# Reading a nanobody interface on an immunity protein

An aspartate sits on a helix of the target, its negative charge set among oily and aromatic neighbours. The target is an immunity protein from Gammaproteobacteria, possibly a single domain of it, and the binder is a nanobody. All structures and binding effects here come from computation, and none is an experimental finding.

Target sequence: MIDFQTMFEKESVSDIVSFFAGSAKGIGYPQLDNFFVRYRFDVIGDGELLEVFDDLLKSGVVEWGEKMLVKKGPNWKEPQFVIEKKYGS

Starting nanobody: QVQLQESGGGLVQPGGSLRLSCAASGSISSSKRTGWYRQAPGKQREPVAISRTGGSPRYAEPVKGRFTISRDNAQNKVYLQMNSLKPEDTAVYYCWLKDLGRLTQSWGQGTQVTVSS

Co-folded model of the target and the binder:
Amino acid sequence: MIDFQTMFEKESVSDIVSFFAGSAKGIGYPQLDNFFVRYRFDVIGDGELLEVFDDLLKSGVVEWGEKMLVKKGPNWKEPQFVIEKKYGS
Amino acid sequence: QVQLQESGGGLVQPGGSLRLSCAASGSISSSKRTGWYRQAPGKQREPVAISRTGGSPRYAEPVKGRFTISRDNAQNKVYLQMNSLKPEDTAVYYCWLKDLGRLTQSWGQGTQVTVSS
């Protein structure tokens, strides 16, 4: 069981997005955004996710799949907190 | 960009109710996330209520149980029903919309809500 509360509190938006893009099937962007509504409620309207996600697309860290799916891009790297198993898996 | 226009603000006594409306210039289909923010004098703008995809809306703790966000996709309107109003609810209220497909967001101009005896 992943401790999402702590992960969202401690990790960058870039690393969190990379984490979800790296899951077995990736994540739909509406569901990714739901996680930020849940765990980053107070700052969701400042536009950081929108800006960071655009940067990750342009740099090839993530890419679009079908139906707004967010998946690994050619430059994707496993986030360090995953390598260290900081929050479970 | 979707344009947003709020209405329904005003002066109300403590314990009263108001319903805010927000007219959107374009479709507010399921790819659009909607919300309400507020800003009291001297404070930062803060979220009040934000819709979620496939789930119930999230509310700020001070308004849980008193405020309800809803929407009418056919009329492209978003609503905030505010019950049991308190003086600390006094603020300018902003409609907010995020277009999940285009990765953009829009803000309304704001409507004043004043809760005072």

Numbering runs sequentially along each chain, without an antibody scheme. Mutations are always in the binder. Each mutant is built on and compared with the reference, the best design so far.

## CDR1 and the target helix

Q: Binder Arg33 forms a salt bridge with target Asp33, hydrogen-bonds to Asn34 and the Pro30 backbone, and lies against Val37. Binder Thr53 touches that proline and bonds to Asn34 through its backbone. What happens with threonine in place of Arg33 and serine in place of Thr53?

A: Predicted binding is far weaker, and no reliable complex emerges. Threonine probably lacks the reach and charge to replace arginine, though the serine may contribute.

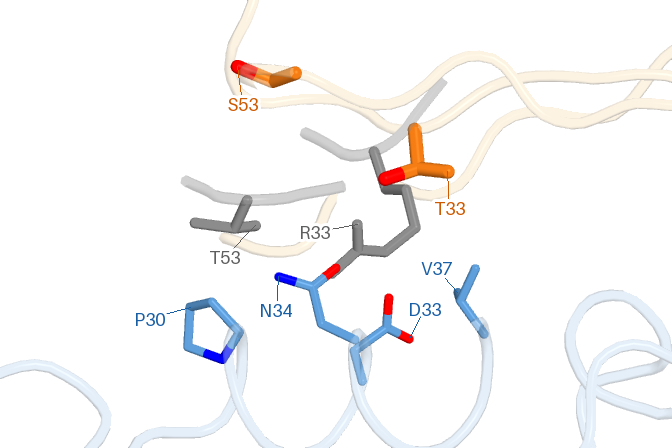
Threonine for Arg33 and serine for Thr53 near target Pro30, Asp33 and Asn34, with old side chains gray, new ones orange and target residues blue. In every panel, a dashed line is a polar contact in that particular model; the text goes by what most predictions agree on, which may be fewer bonds.

Q: Binder Ser31 has no lasting target contact. How does leucine in place of Ser31 fare with serine in place of Thr53, beside target Pro30?

A: The mutant ranks worse. Leu31 grazes target Met68. Ser53 keeps the backbone bond to target Asn34 but leaves Pro30, and binder Arg33 loses its bond to that proline. Threonine's methyl group may help seat this region.

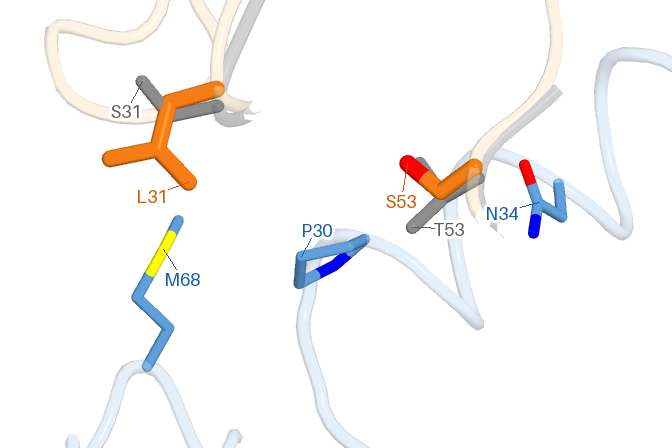
Serine for Thr53 and leucine for Ser31, with target Pro30, Asn34 and Met68.

Q: Binder Lys32 makes no regular contact, while Arg33 pairs with target Asp33. What about threonine in place of both Lys32 and Arg33?

A: Binding is far less likely, by the model, which finds no dependable pose. Removing the arginine's salt bridge and hydrogen bonds is the likelier cause.

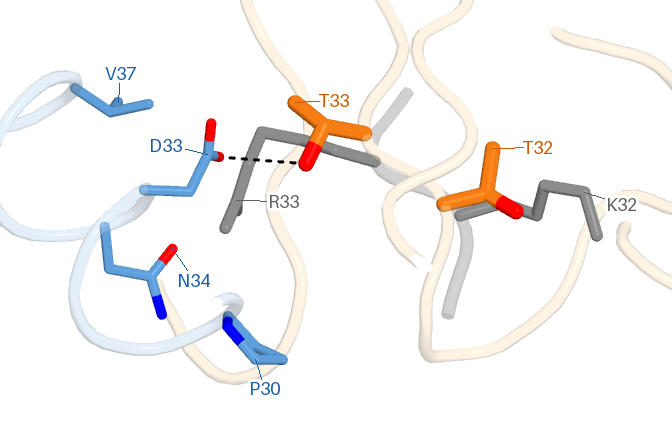
Threonines for Lys32 and Arg33, near target Asp33 and Asn34.

## CDR2, CDR3 and their neighbours

Q: Binder Ile50 rests on target Val37 and Phe41. Binder Lys98 forms a salt bridge with target Asp33 and touches Leu50. What follows from valine in place of Ile50 and aspartate in place of Lys98?

A: This is a much poorer predicted binder, with no settled placement. Aspartate would face a like charge, and valine offers less oily surface. Either could matter.

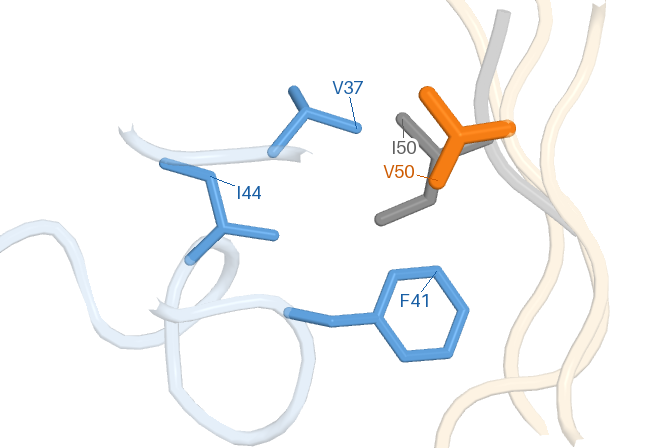
Valine for Ile50, overlaid on the earlier design's pose, with target Val37, Phe41 and Ile44.

Q: Binder Tyr59 brushes target Phe41, and binder Leu103 nestles against target Tyr29, Leu50 and Phe53. How do glutamate in place of Tyr59 and threonine in place of Leu103 fare?

A: They are expected to hurt badly. The model cannot place the binder reliably. Threonine may be too short for the patch leucine covers, but glutamate's share is unknown.

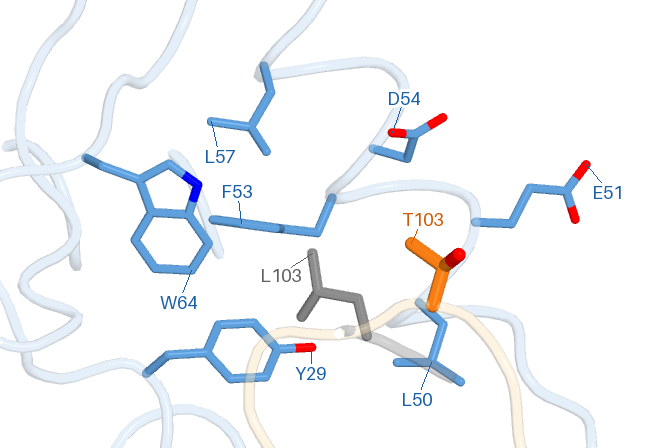
Threonine for Leu103, overlaid on the earlier design's pose, near target Tyr29, Leu50 and Phe53.

Q: Binder Arg33 and Thr53 both meet target Pro30 and Asn34. What do proline in place of Arg33 and leucine in place of Thr53 do?

A: The mutant ranks far worse and has no trustworthy pose. Proline cannot supply arginine's charge or hydrogen bonds and may distort the backbone, while leucine could crowd the helix.

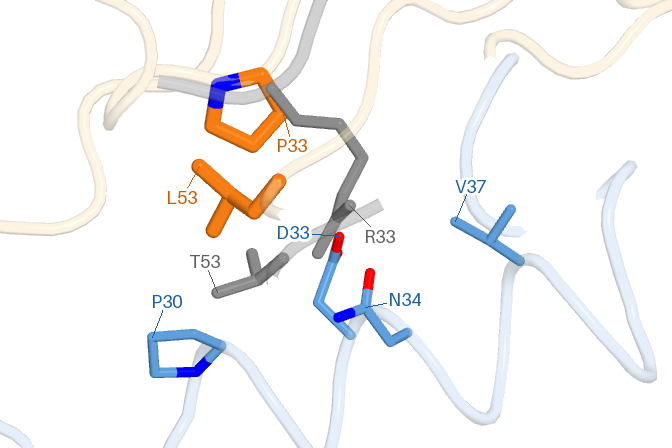
Proline for Arg33 and leucine for Thr53, with target Pro30, Asp33 and Asn34.

## The edges of the site

Q: Binder Ser31 has no stable partner, and Gly101 only skims target Met68. What comes of leucine in place of Ser31 and arginine in place of Gly101?

A: Predicted binding is stronger, and this mutant becomes the reference. Leu31 now settles against target Met68, while Arg101 only skims it. The oily contact is a plausible gain, but leucine also appeared in a poorer mutant with Ser53, so it cannot take sole credit.

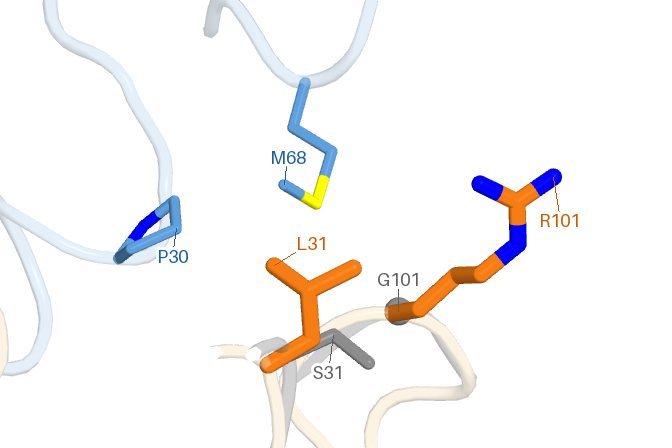
Leucine for Ser31 and arginine for Gly101, near target Pro30 and Met68.

Q: Binder Arg58 hydrogen-bonds to the backbone of target Val37 and Arg38 and lies against both and Phe41. Binder Lys32 has no regular partner. What about threonine in place of Lys32 and glutamate in place of Arg58?

A: The mutant ranks better, and both mutations carry forward. Glu58 gives up the backbone bonds but keeps the packing and forms a salt bridge with target Arg38. Binder Arg52 gains contact with target Asn34, and Thr32 stays uninvolved. Exchanging like charges for opposite ones probably helps, though neither mutation is tested alone.

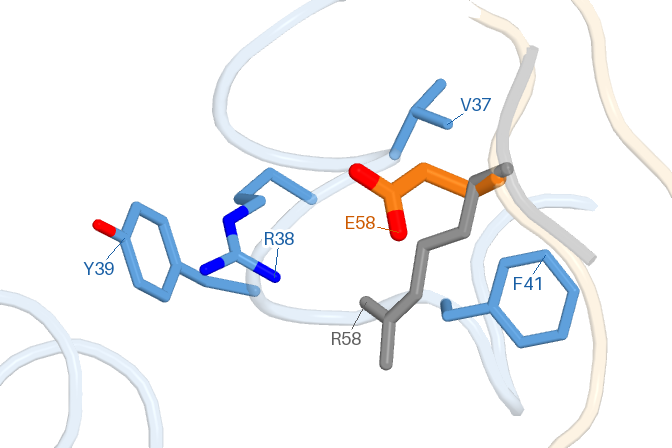
Glutamate for Arg58, with target Val37, Arg38 and Phe41.

## The oily patches and the central charge

Q: Binder Ile50 covers target Val37 and Phe41, and Leu103 now touches target Trp64 as well as Tyr29, Leu50 and Phe53. What happens with threonine in place of both Ile50 and Leu103?

A: Predicted binding is far weaker, with no convincing arrangement. Shortening both side chains probably leaves both patches poorly covered.

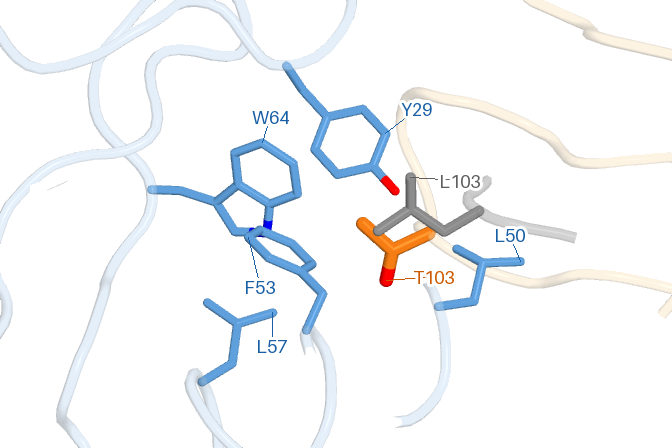
Threonine for Leu103, near target Tyr29, Leu50, Phe53 and Trp64.

Q: Binder Leu100 lies against target Tyr29, Pro30 and Asp33, and Ile50 against target Val37 and Phe41. How do glutamate in place of Ile50 and isoleucine in place of Leu100 fare?

A: The mutant is far less likely to bind, by the model, and its pose is uncertain. A charge on the oily patch is probably costly, and isoleucine's earlier branch may also fit poorly.

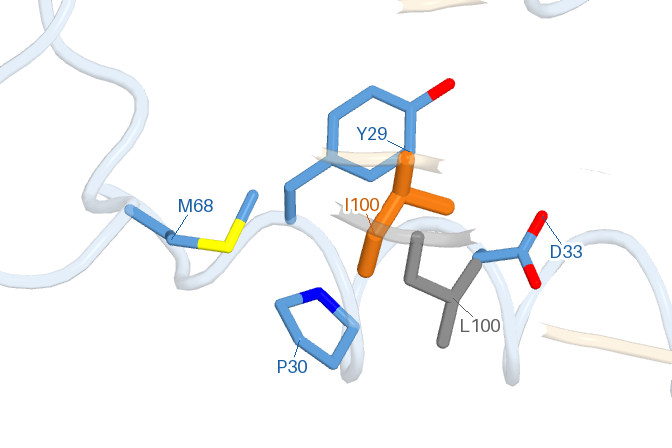
Isoleucine for Leu100, with target Tyr29, Pro30 and Asp33.

Q: Binder Leu31 contacts target Met68, and Lys98 pairs with target Asp33. What follows from phenylalanine in place of Leu31 and methionine in place of Lys98?

A: A much poorer predicted binder results, with no reliable pose. Methionine has roughly lysine's length without its charge, which points to the lost salt bridge, although phenylalanine's bulk could also interfere.

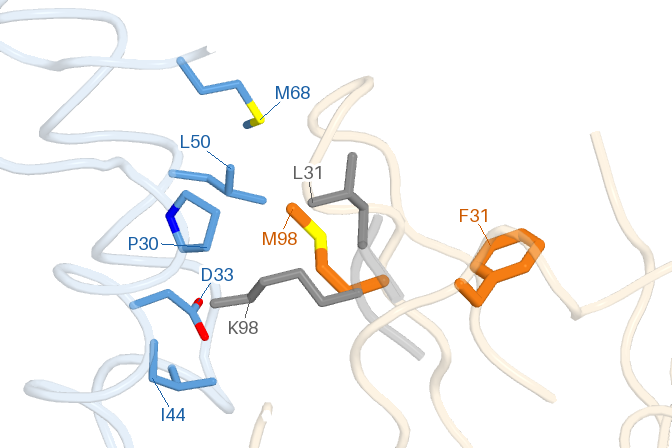
Methionine for Lys98 and phenylalanine for Leu31, near target Asp33, Leu50 and Met68.

Q: Binder Arg33 bonds to target Pro30, Asp33 and Asn34, and Thr53 touches Pro30 and Asn34. What about histidine in place of Arg33 and leucine in place of Thr53?

A: The mutant ranks far worse. His33 hydrogen-bonds to target Asp33 and Asn34, and Leu53 keeps the backbone bond, but the salt bridge and both positions' Pro30 contacts disappear. Binder Ala60 also leaves target Phe41, and Leu100 leaves target Tyr29. Hydrogen bonding alone seems a poor substitute for arginine's charge and reach, though leucine may share the blame.

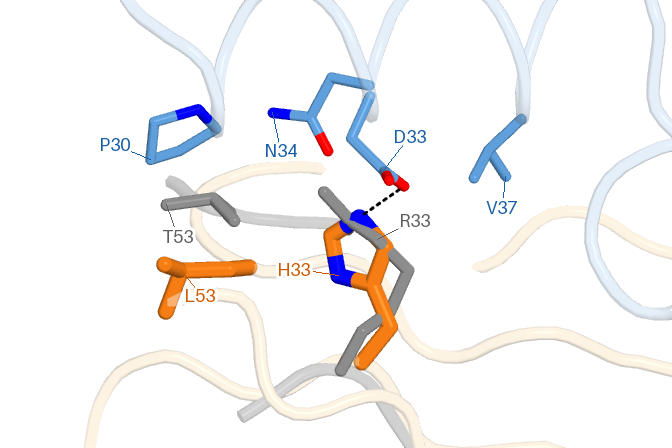
Histidine for Arg33 and leucine for Thr53, with target Pro30, Asp33 and Asn34.

Q: Binder Trp96 lies over target Gly45, and Leu103 meets target Tyr29, Leu50, Phe53 and Trp64. What do isoleucine in place of Trp96 and phenylalanine in place of Leu103 do?

A: They are expected to hurt greatly. Ile96 hardly reaches target Gly45, and Phe103 keeps the other partners but loses Phe53. Binder Trp107 also leaves Gly45, and Arg33 loses its bond to target Pro30. A broad ring may suit the exposed glycine backbone better, and phenylalanine may fit its patch awkwardly.

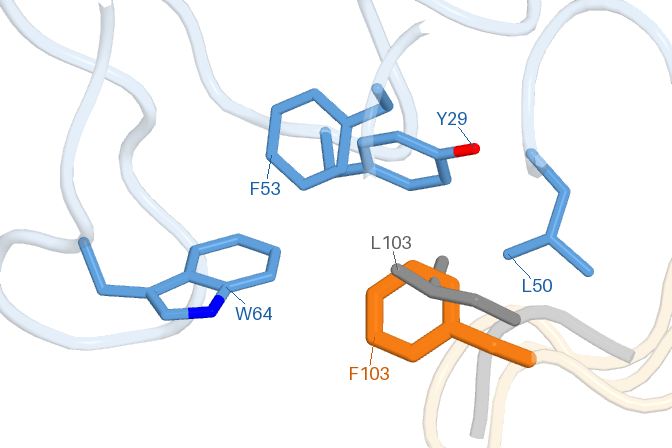
Phenylalanine for Leu103, with target Tyr29, Leu50, Phe53 and Trp64.

## Contacts along the helices and loops

Q: Binder Arg52 lies against target Asn34 and Val37. Binder Gln105 hydrogen-bonds to the target's Gly45 backbone and touches Leu50. How do lysine in place of Arg52 and asparagine in place of Gln105 fare?

A: Predicted binding is weaker. Lys52 keeps the same partners, but Asn105 only brushes target Gly45, Gly47 and Leu50, apparently too short for the hydrogen bond. Binder Ile50 gains target Ile44, while Glu58 loses its salt bridge and Ala60 leaves target Phe41.

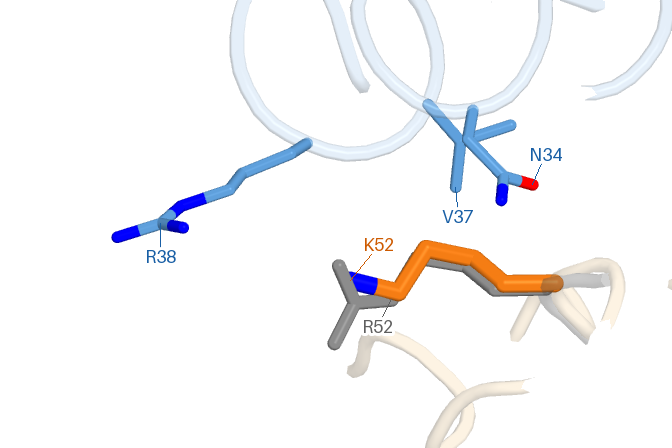
Lysine for Arg52, near target Asn34, Val37 and Arg38.

Q: Binder Leu31 rests on target Met68, and Thr104 grazes target Leu50. What comes of methionine in place of Leu31 and isoleucine in place of Thr104?

A: The mutant ranks about the same, so the reference stays. Met31 adds target Pro30, binder Arg101 settles onto target Met68, and Ile104 still only grazes Leu50. Binder Glu58 loses its salt bridge, which may offset the added packing.

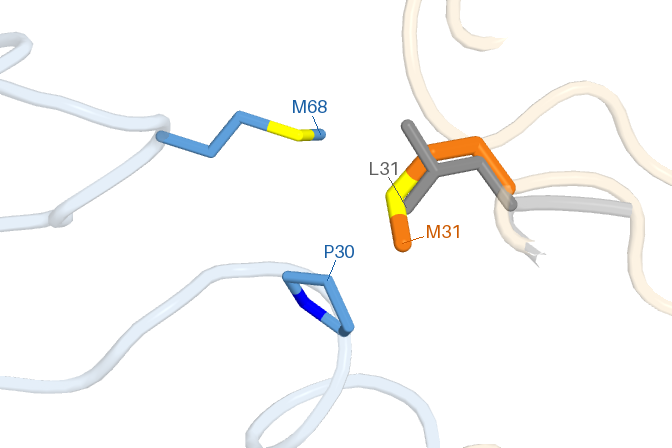
Methionine for Leu31, with target Pro30 and Met68.

Q: Binder Arg52 touches target Asn34 and Val37, and Leu103 touches target Tyr29, Leu50, Phe53 and Trp64. What happens with leucine in place of Arg52 and glutamine in place of Leu103?

A: The mutant is more likely to bind, by the model, and becomes the reference. Leu52 keeps the same partners. Gln103 loses target Trp64 but retains the rest and hydrogen-bonds to Tyr29. Glutamine plausibly combines sufficient reach with a useful polar tip, and leucine may suit target Val37. Their contributions cannot be separated.

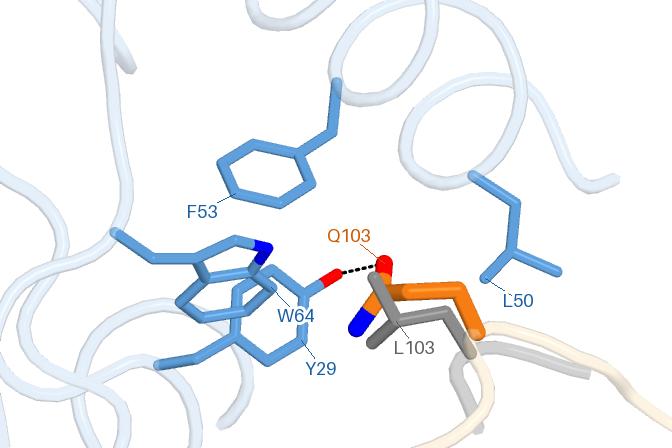
Glutamine for Leu103, with target Tyr29, Leu50, Phe53 and Trp64.

Q: Binder Arg33 still pairs with target Asp33, and Leu100 lies against that aspartate, Tyr29 and Pro30. What about tryptophan in place of Arg33 and isoleucine in place of Leu100?

A: Predicted binding is far weaker, and no dependable complex forms. Tryptophan brings bulk without the charge, and isoleucine may again fit poorly.

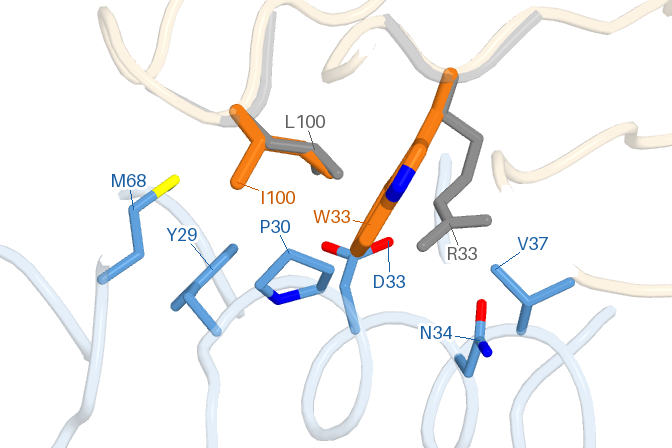
Tryptophan for Arg33 and isoleucine for Leu100, overlaid on the earlier design's pose, near target Tyr29, Pro30 and Asp33.

## The whole interface

The best design carries Leu31, Thr32, Leu52, Glu58, Arg101 and Gln103. It ranks far better than the start, and its predicted interface is confident.

Final nanobody: QVQLQESGGGLVQPGGSLRLSCAASGSISSLTRTGWYRQAPGKQREPVAISLTGGSPEYAEPVKGRFTISRDNAQNKVYLQMNSLKPEDTAVYYCWLKDLRRQTQSWGQGTQVTVSS

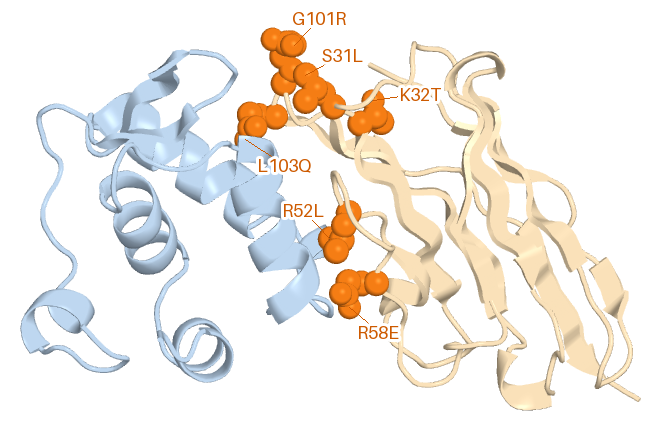
The final complex, with the target pale blue, the binder pale orange and side chains that differ from the start as orange spheres.

The predictions favor long, positive side chains at binder Arg33 and Lys98, both facing target Asp33. Every mutant replacing either ranks far worse, though mutations always come in pairs, so each individual role remains an inference.

Around that centre, the predictions favor oily side chains of the right shape: binder Ile50 on target Val37 and Phe41, Leu100 on target Tyr29 and Pro30, and Leu52 on target Val37. Binder Thr53 suits target Pro30, and leucine or methionine at binder position 31 suits target Met68. At the target's Gly45, they favor keeping binder Trp96 and Gln105, alongside the untested framework residues Tyr37 and Trp107.

Polar groups appear useful where they find a partner, as with binder Glu58 at target Arg38 and Gln103 at target Tyr29. The predictions argue against removing or reversing the central positive charges, shrinking or charging binder position 50, shortening position 105, and putting threonine or phenylalanine at position 103.